Mutational analysis of a minibinder against phosphoribosylglycinamide formyltransferase

The target was phosphoribosylglycinamide formyltransferase from Actinomycetes, possibly a single domain of it.

Target sequence: MTGTPPRDRVVKIVGDLPEATASGDQHLTLAVRKKTFGYFLDDHHGDGIVGVALKAAAGEQDALVRSDPSRYYVPSYLGSKGWVGVRLDVDGVDWGEVRELITEAYRLQAPRTLLRQLSEHS

Starting binder sequence: SGESELMDIILQMEALLGDDSEEYDKVYDELEAFNKEVKKVKDPAERMRLTLAVYRKVLEEVKAIYQ

Structure prediction before any mutation:
């Protein structure tokens, strides 16, 4: 059986971010240094959702969920803090967009020196 | 479902601690020290049982701070 493609894609995206890690088994914690910027969640509590909950800028959760509630959702626990869920288990996932959203979440947590490294590669 | 309960605890702590960098670092360091020790436990079921016990306790301590 091949591994879960969304999980592998998320790990690859995180691997391209300076000092970022993806830790865990079924679910992944996405962090830079000691600060978490995302969580990969695979069928959490049997909800049937494979997705990533990402730290988001003020107002971004609402804007994304309103624009397309079939792709974006309010995640458990962290929704009240403005984090946004992105479904990875639907047809036609835009992995360029997912990469950009994961990168934005990383930018909200990463120290300035790592952000300079990231912008040199953009 | 042990992994799902563990993730629930992690998400709750993230929601409570996210704005308090000092307490976040203390909790992170405590759990990291435990995680290094629990990796020595060979049986995956026993590892999960021990992990849930510690994470439940730490979550209750965090809740007591932020009531």
């Amino acid at each position: 059986m091949t591994g879960t493609p969304p999980r592998d894609r998320v790990v690859k995206i995180v691997g391209d971010l300076p000092e970022a890690t993806a830790s865990g088994d079924q679910h992944l914690t996405l962090a830079v240094r000691k600060k978490t910027f995302g969580y990969f969640l695979d069928d959490h509590h049997g909800d049937g959702i494979v997705g990533v909950a990402l730290k988001a800028a003020a107002g971004e959760q609402d804007a994304l969920v309103r624009s397309d509630p079939s792709r974006y959702y309010v995640p458990s626990y962290l929704g009240s803090k403005g984090w946004v869920g992105v479904r990875l288990d639907v047809d036609g996932v835009d992995w360029g967009e997912v990469r950009e959203l994961i990168t934005e979440a990383y930018r909200l947590q990463a120290p300035r020196t790592l952000l300079r490294q990231l912008s040199e590669h953009s | 479902s042990g992994e799902s309960e563990l993730m629930d605890i992690i998400l709750q702590m993230e929601a409570l601690l996210g704005d308090d960098s000092e307490e976040y670092d203390k909790v992170y360091d405590e759990l990291e020290a435990f995680n290094k020790e629990v990796k020595k436990v060979k049986d995956p079921a026993e590892r999960m049982r021990l992990t849930l016990a510690v994470y439940r306790k730490v979550l209750e301590e965090v809740k007591a701070i932020y009531q």

All structures and effects reported here were computed predictions, and none was measured.

Round 1. The binder received E14Q and Y28L. E14, in its first helix, had hydrogen-bonded to target Y39 and lain against target Y39, L78 and W83; Y28, in its second helix, had rested on target K34. Relative to the starting design, the pair was likely neutral for binding and was not kept. Both new residues preserved these contacts, although binder Y24 lost its hydrogen bonding to target T36. The negative charge at position 14 appeared dispensable.

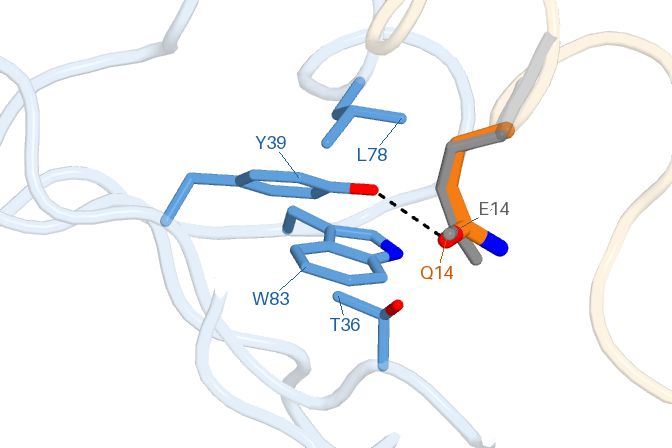
Binder mutation E14Q, with the old side chain in gray, the new one in orange, and target T36, Y39, L78 and W83 in blue. The close-ups each come from a single predicted structure, whose polar contacts are dashed; the text goes by what most predictions agree on, which may be fewer bonds.

Round 2. M7I altered a first-helix methionine that had nestled among target H27, Y39, L41 and H44. Predicted binding was equivalent to that of the working design, which remained the starting sequence. I7 reached all of these except Y39, suggesting that a shorter, branched hydrophobic side chain could serve this patch about as well.

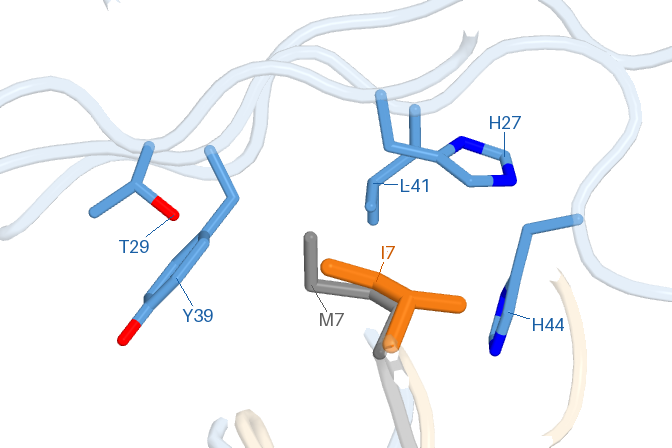
M7I beside target H27, T29, Y39, L41 and H44.

Round 3. Q12M and E14L replaced a glutamine lying against target Y77 and the glutamate bonded to target Y39. For this binder, the pair was predicted to hinder binding and was discarded. M12 still met target Y77, while L14 touched target T36, Y39 and L78 but lost the hydrogen bond and the contact with target W83. Since glutamine had been tolerated at position 14, the missing polar group was a plausible cause, though Q12M could have contributed.

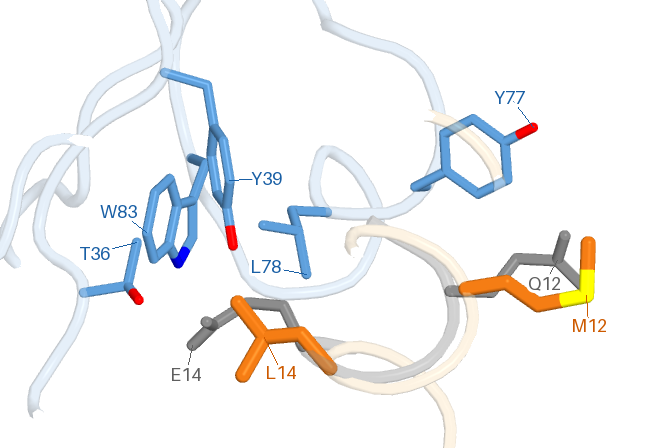
E14L and Q12M with target T36, Y39, Y77, L78 and W83.

Round 4. S4N and G18E lay toward opposite ends of the first helix. S4 had formed a backbone hydrogen bond with target H44, and G18 had made no lasting contact. Relative to the working design, the pair was likely beneficial for binding, and both mutations were carried forward. N4 kept the backbone bond, added a hydrogen bond to target H27 and settled against target H44 and H45. E18 found no stable partner, but the backbone at binder positions 14 and 17 now bonded to target K81. An amide plausibly suited the histidines, although neither mutation was tested alone.

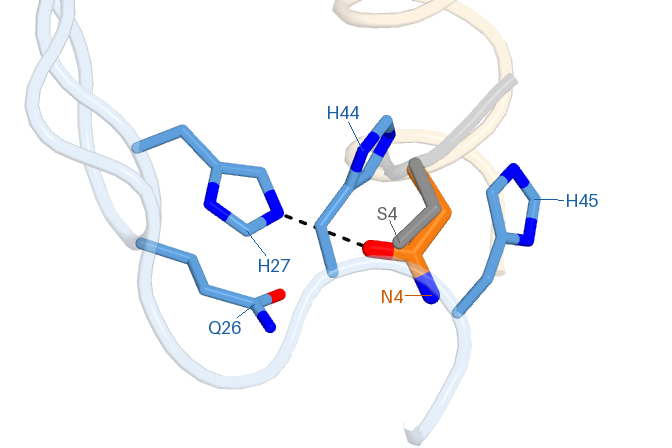
S4N near target Q26, H27, H44 and H45.

Round 5. N4I replaced the asparagine among target H27, H44 and H45, and L11V shortened a leucine that had contacted target Y39, L41, Y77 and L78. The modelled binding was weaker than in the working design, and neither mutation was retained. I4 only grazed target H44, with no hydrogen bonding, and V11 fell short of target L41. Either loss could have loosened the first helix.

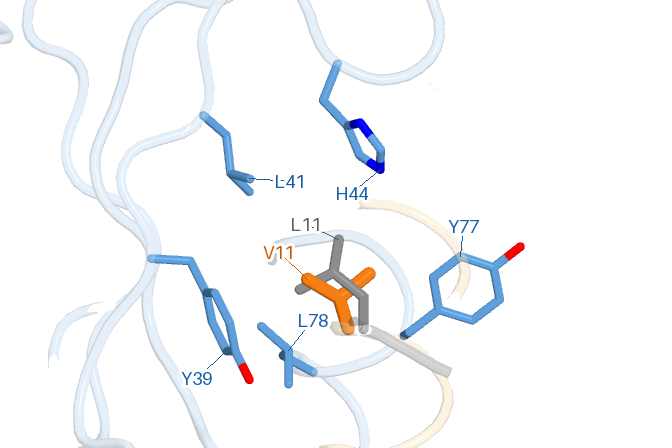
L11V amid target Y39, L41, H44, Y77 and L78.

Round 6. M7I was tried again, now alongside N4 and E18, with M7 still touching target H27, Y39, L41 and H44. For this binder, the mutation was computed to be binding-neutral and was not adopted. I7 held the same contacts, while binder N4 lost its backbone bond to target H44. The two hydrophobic residues again seemed interchangeable.

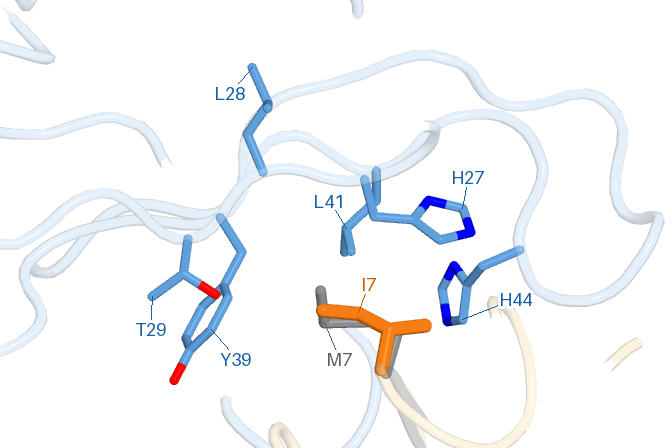
M7I with target H27, L28, T29, Y39, L41 and H44.

Round 7. N4K and Y24M altered both contacting helices. N4 had bonded to target H27 and H44, and Y24 had lain along target K35 while hydrogen-bonding to target T36. The pair was likely highly detrimental to binding relative to the working design and was dropped. K4 touched target H44 and H45 without hydrogen bonds, and M24 merely brushed target K81. Binder Y28 and D29 also lost hold of target K34, suggesting that the tyrosine had helped seat the second helix, though the effect of N4K could not be separated.

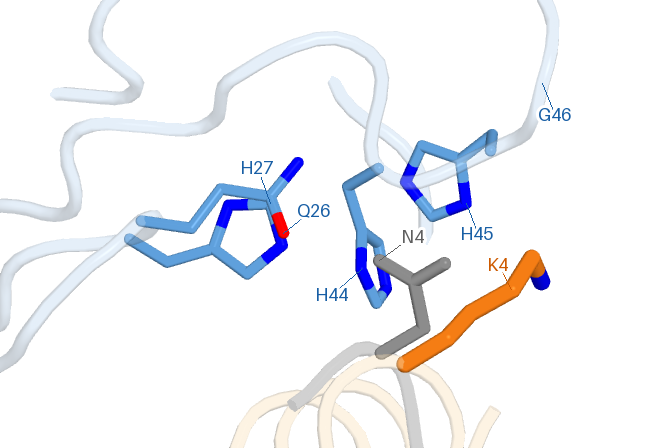
N4K near target Q26, H27, H44, H45 and G46.

Round 8. M7I was combined with S21D. M7 had occupied the patch formed by target H27, Y39, L41 and H44, whereas S21, early in the second helix, had lacked a consistent partner. Predicted binding was stronger than in the working design, and both mutations were kept. I7 preserved the methionine's contacts, D21 formed a salt bridge with target K35, and binder E18 now paired with target K55 and leaned on target K81. Because M7I alone had been neutral on this background, the gain probably depended on the new acid near the target's lysines.

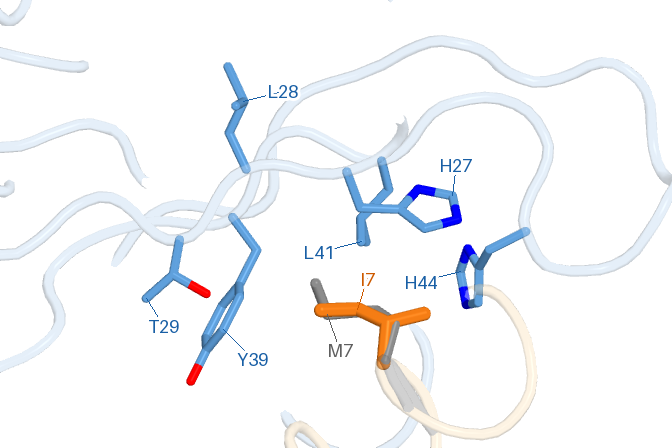
M7I against target H27, L28, T29, Y39, L41 and H44.

Round 9. A15D changed a first-helix alanine that had sat against target Y77. For this binder, it was predicted to hinder binding severely and was rejected. D15 instead touched target L78 and made a backbone hydrogen bond with target K81, but formed no salt bridge. Farther along the helix, binder N4 lost contacts with target Q26 and H44, and binder I7 with target L41. A larger, charged group probably fitted poorly in this close, nonpolar spot and displaced the helix.

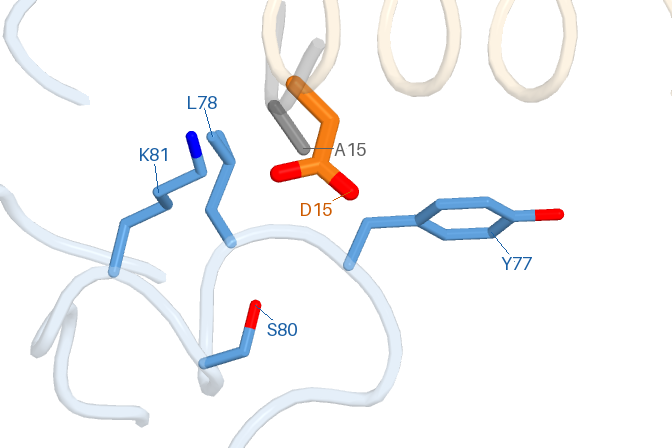
A15D beside target Y77, L78, S80 and K81.

Round 10. D8T and E14L were introduced together. D8 had hydrogen-bonded to target H44 and rested on target Y77, and E14 had bonded to target Y39 next to target L78. Relative to the working design, the pair was likely very detrimental to binding and was set aside. T8 and L14 kept nonpolar contacts, with L14 also reaching target T36, but neither made a hydrogen bond. Binder I7 and L11 both left target L41. As in round 3, leucine seemed a poor substitute for a polar group, although D8T may have shared the cost.

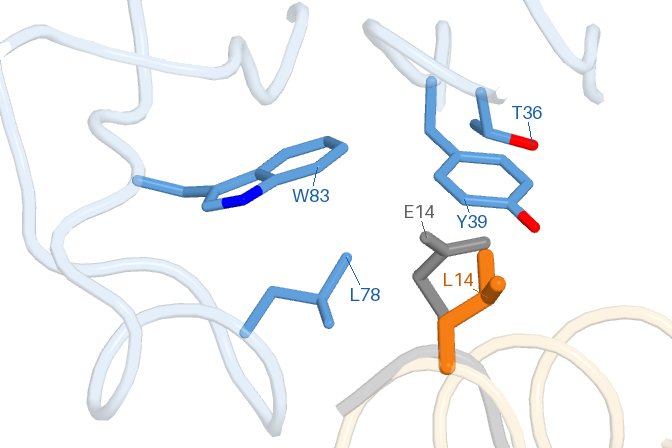
E14L with target T36, Y39, L78 and W83.

Round 11. L11I altered the leucine contacting target Y39, L41 and Y77, and P44K replaced a third-helix proline with no persistent target contact. Computed binding was equivalent to that of the working design, which stayed unchanged. I11 retained the leucine's partners and added target L78, while binder K44 only skimmed target D25. Unlike valine, isoleucine was apparently large enough to reach target L41.

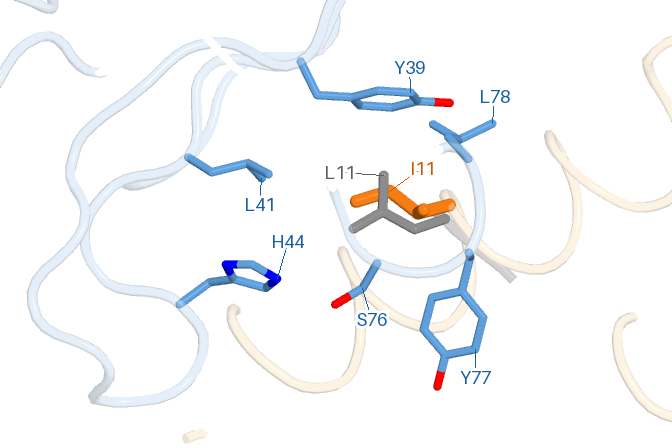
L11I amid target Y39, L41, H44, S76, Y77 and L78.

Round 12. S1N changed the terminal serine, which had glanced off target Q26, and I10R replaced a first-helix isoleucine lying on target Y39. For this binder, the pair was expected to hinder binding greatly and was not retained. N1 remained peripheral. R10 still met target Y39 and gained a hydrogen bond to target T29, but binder I7 and L11 lost target L41. The long, charged arginine was the likelier cause, perhaps by disturbing the neighboring hydrophobic contacts.

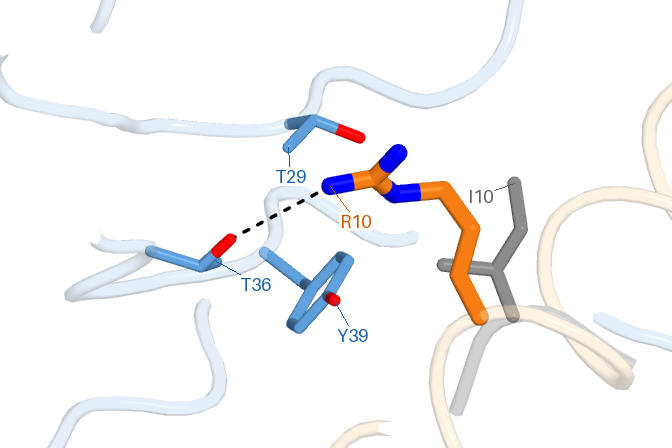
I10R near target T29, T36 and Y39.

Round 13. E18N and Y24L were made together. E18 had formed a salt bridge with target K55, a hydrogen bond with target W83 and a contact with target K81; Y24 had bonded to the backbone of target K34 and lain along target K35. The pair was likely strongly detrimental to binding relative to the working design and was discarded. Neither replacement engaged the target consistently, and binder D19 lost its salt bridge with target K81. Asparagine lacked the glutamate's charge and reach, and leucine the tyrosine's ring and hydroxyl, so either could have accounted for the decline.

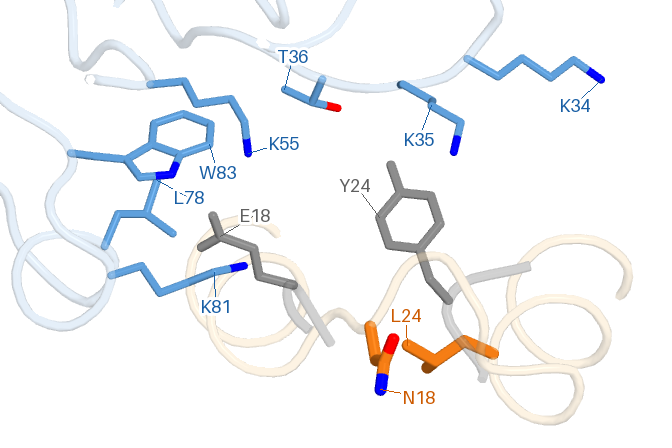
E18N and Y24L with target K34, K35, T36, K55, L78, K81 and W83.

Round 14. E3Q neutralized a glutamate that had bonded to the backbone of target Q26 near the like-charged target D25, and A15L enlarged the alanine beside target Y77. Modelled binding was much weaker than in the working design, and both were dropped. Q3 touched target Q26 without the hydrogen bond. L15 spread across target Y77, L78 and K81, but binder D8 lost target Y77 and binder E18 its bond to target W83. Together with A15D, this suggested little room at position 15, although E3Q may also have mattered.

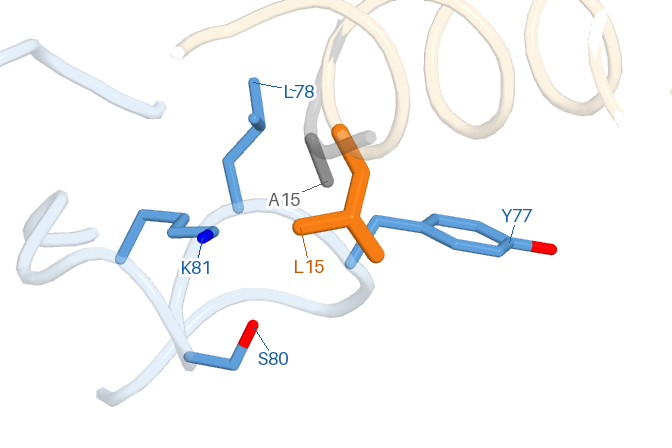
A15L beside target Y77, L78, S80 and K81.

Round 15. L11V and D21N replaced the leucine among target Y39, L41 and Y77 and the aspartate paired with target K35. For this binder, the combination was predicted to hinder binding and was not kept. V11 touched target L78 but again missed target L41. N21 had no regular partner, and binder E18 lost target K55 and K81. The result fitted a need for bulk at position 11, for charge at position 21, or both.

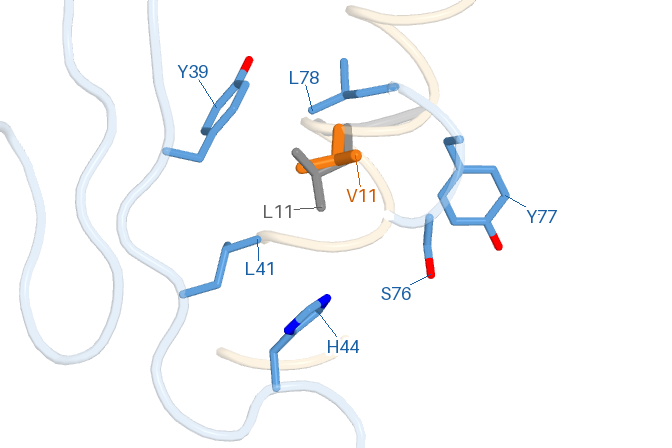
L11V amid target Y39, L41, H44, S76, Y77 and L78.

Round 16. E14R reversed the charge of the glutamate that had bonded to target Y39 and touched target L78. Relative to the working design, it was likely beneficial for binding and was carried forward. R14 lay across target Y39, L78 and W83 and hydrogen-bonded to target Q109 and to the side chain and backbone of target T36. Binder Y24 also regained a bond to that backbone. Arginine probably supplied both a nonpolar stem and a polar tip reaching farther than glutamate or glutamine, outweighing the nearby positive charge of target K55.

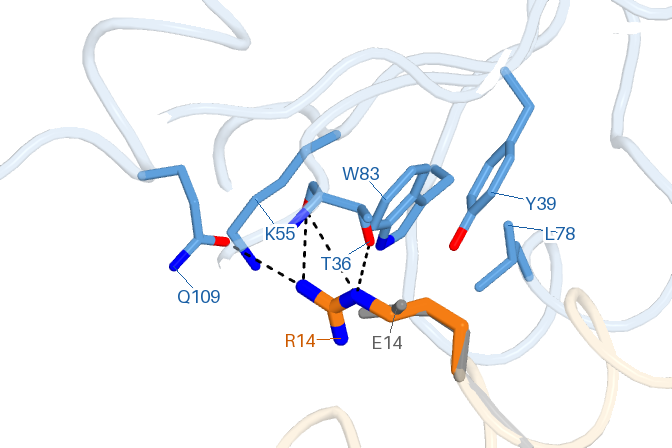
E14R with target T36, Y39, K55, L78, W83 and Q109.

Round 17. E3H replaced the glutamate bonded to the backbone of target Q26, and Y24A truncated the tyrosine that had lain against target K34 and K35 and bonded to the backbone of target K34 and T36. Predicted binding was weaker than in the working design, and neither was adopted. H3 rested on target D25 without a hydrogen bond, and A24 lost contact with the target. Binder Y28 left target K34, as it had whenever Y24 was replaced, supporting an anchoring role for Y24, although no round changed it alone.

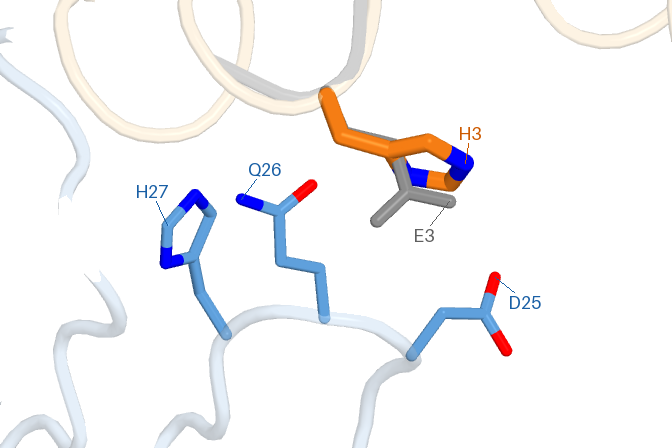
E3H near target D25, Q26 and H27.

The best design was that of round 16, carrying S4N, M7I, E14R, G18E and S21D. Its interface was modelled with confidence, and it was predicted to bind far better than the starting design.

Final binder sequence: SGENELIDIILQMRALLEDDDEEYDKVYDELEAFNKEVKKVKDPAERMRLTLAVYRKVLEEVKAIYQ

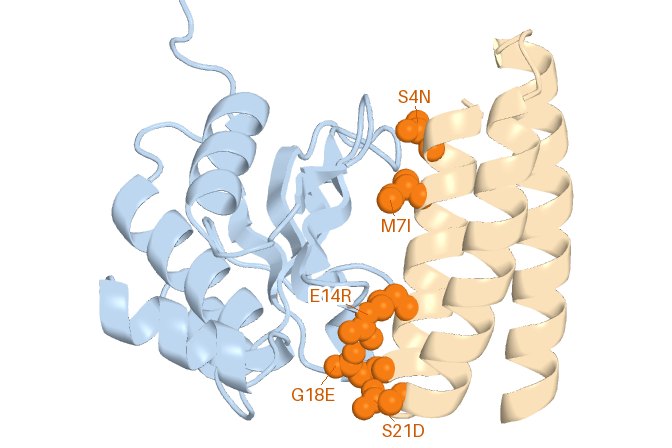
The final complex, with the target in pale blue, the binder in pale orange and the side chains that differ from the start as orange spheres.

Overall, the predictions favored a first helix presenting hydrophobic residues to target Y39, L41, H44, Y77 and L78: isoleucine or methionine at binder position 7, isoleucine at 10, leucine or isoleucine at 11, and a small alanine at 15. Around these they favored hydrogen-bonding side chains, with asparagine at 4 facing target Q26 and H27 and, most clearly, arginine at 14 reaching target T36 and Q109. The target's lysines were met by binder acids, with E18 at target K55, D19 at target K81, binder D25 at target K35 and D29 at target K34. Aspartate was also favored at binder position 21, although its salt bridge did not persist in the final model. Binder Y24 appeared to hold the second helix against target residues 34 to 36.

The predictions most directly disfavored aspartate at binder position 15. On the less certain evidence of paired mutations, they also disfavored leucine at 14 or 15, valine at 11, arginine at 10, isoleucine or lysine at 4, replacement of Y24, and removal of the acids at 3, 8, 18 and 21. Added contacts at one position did not appear to help when neighboring residues lost their hold on the target.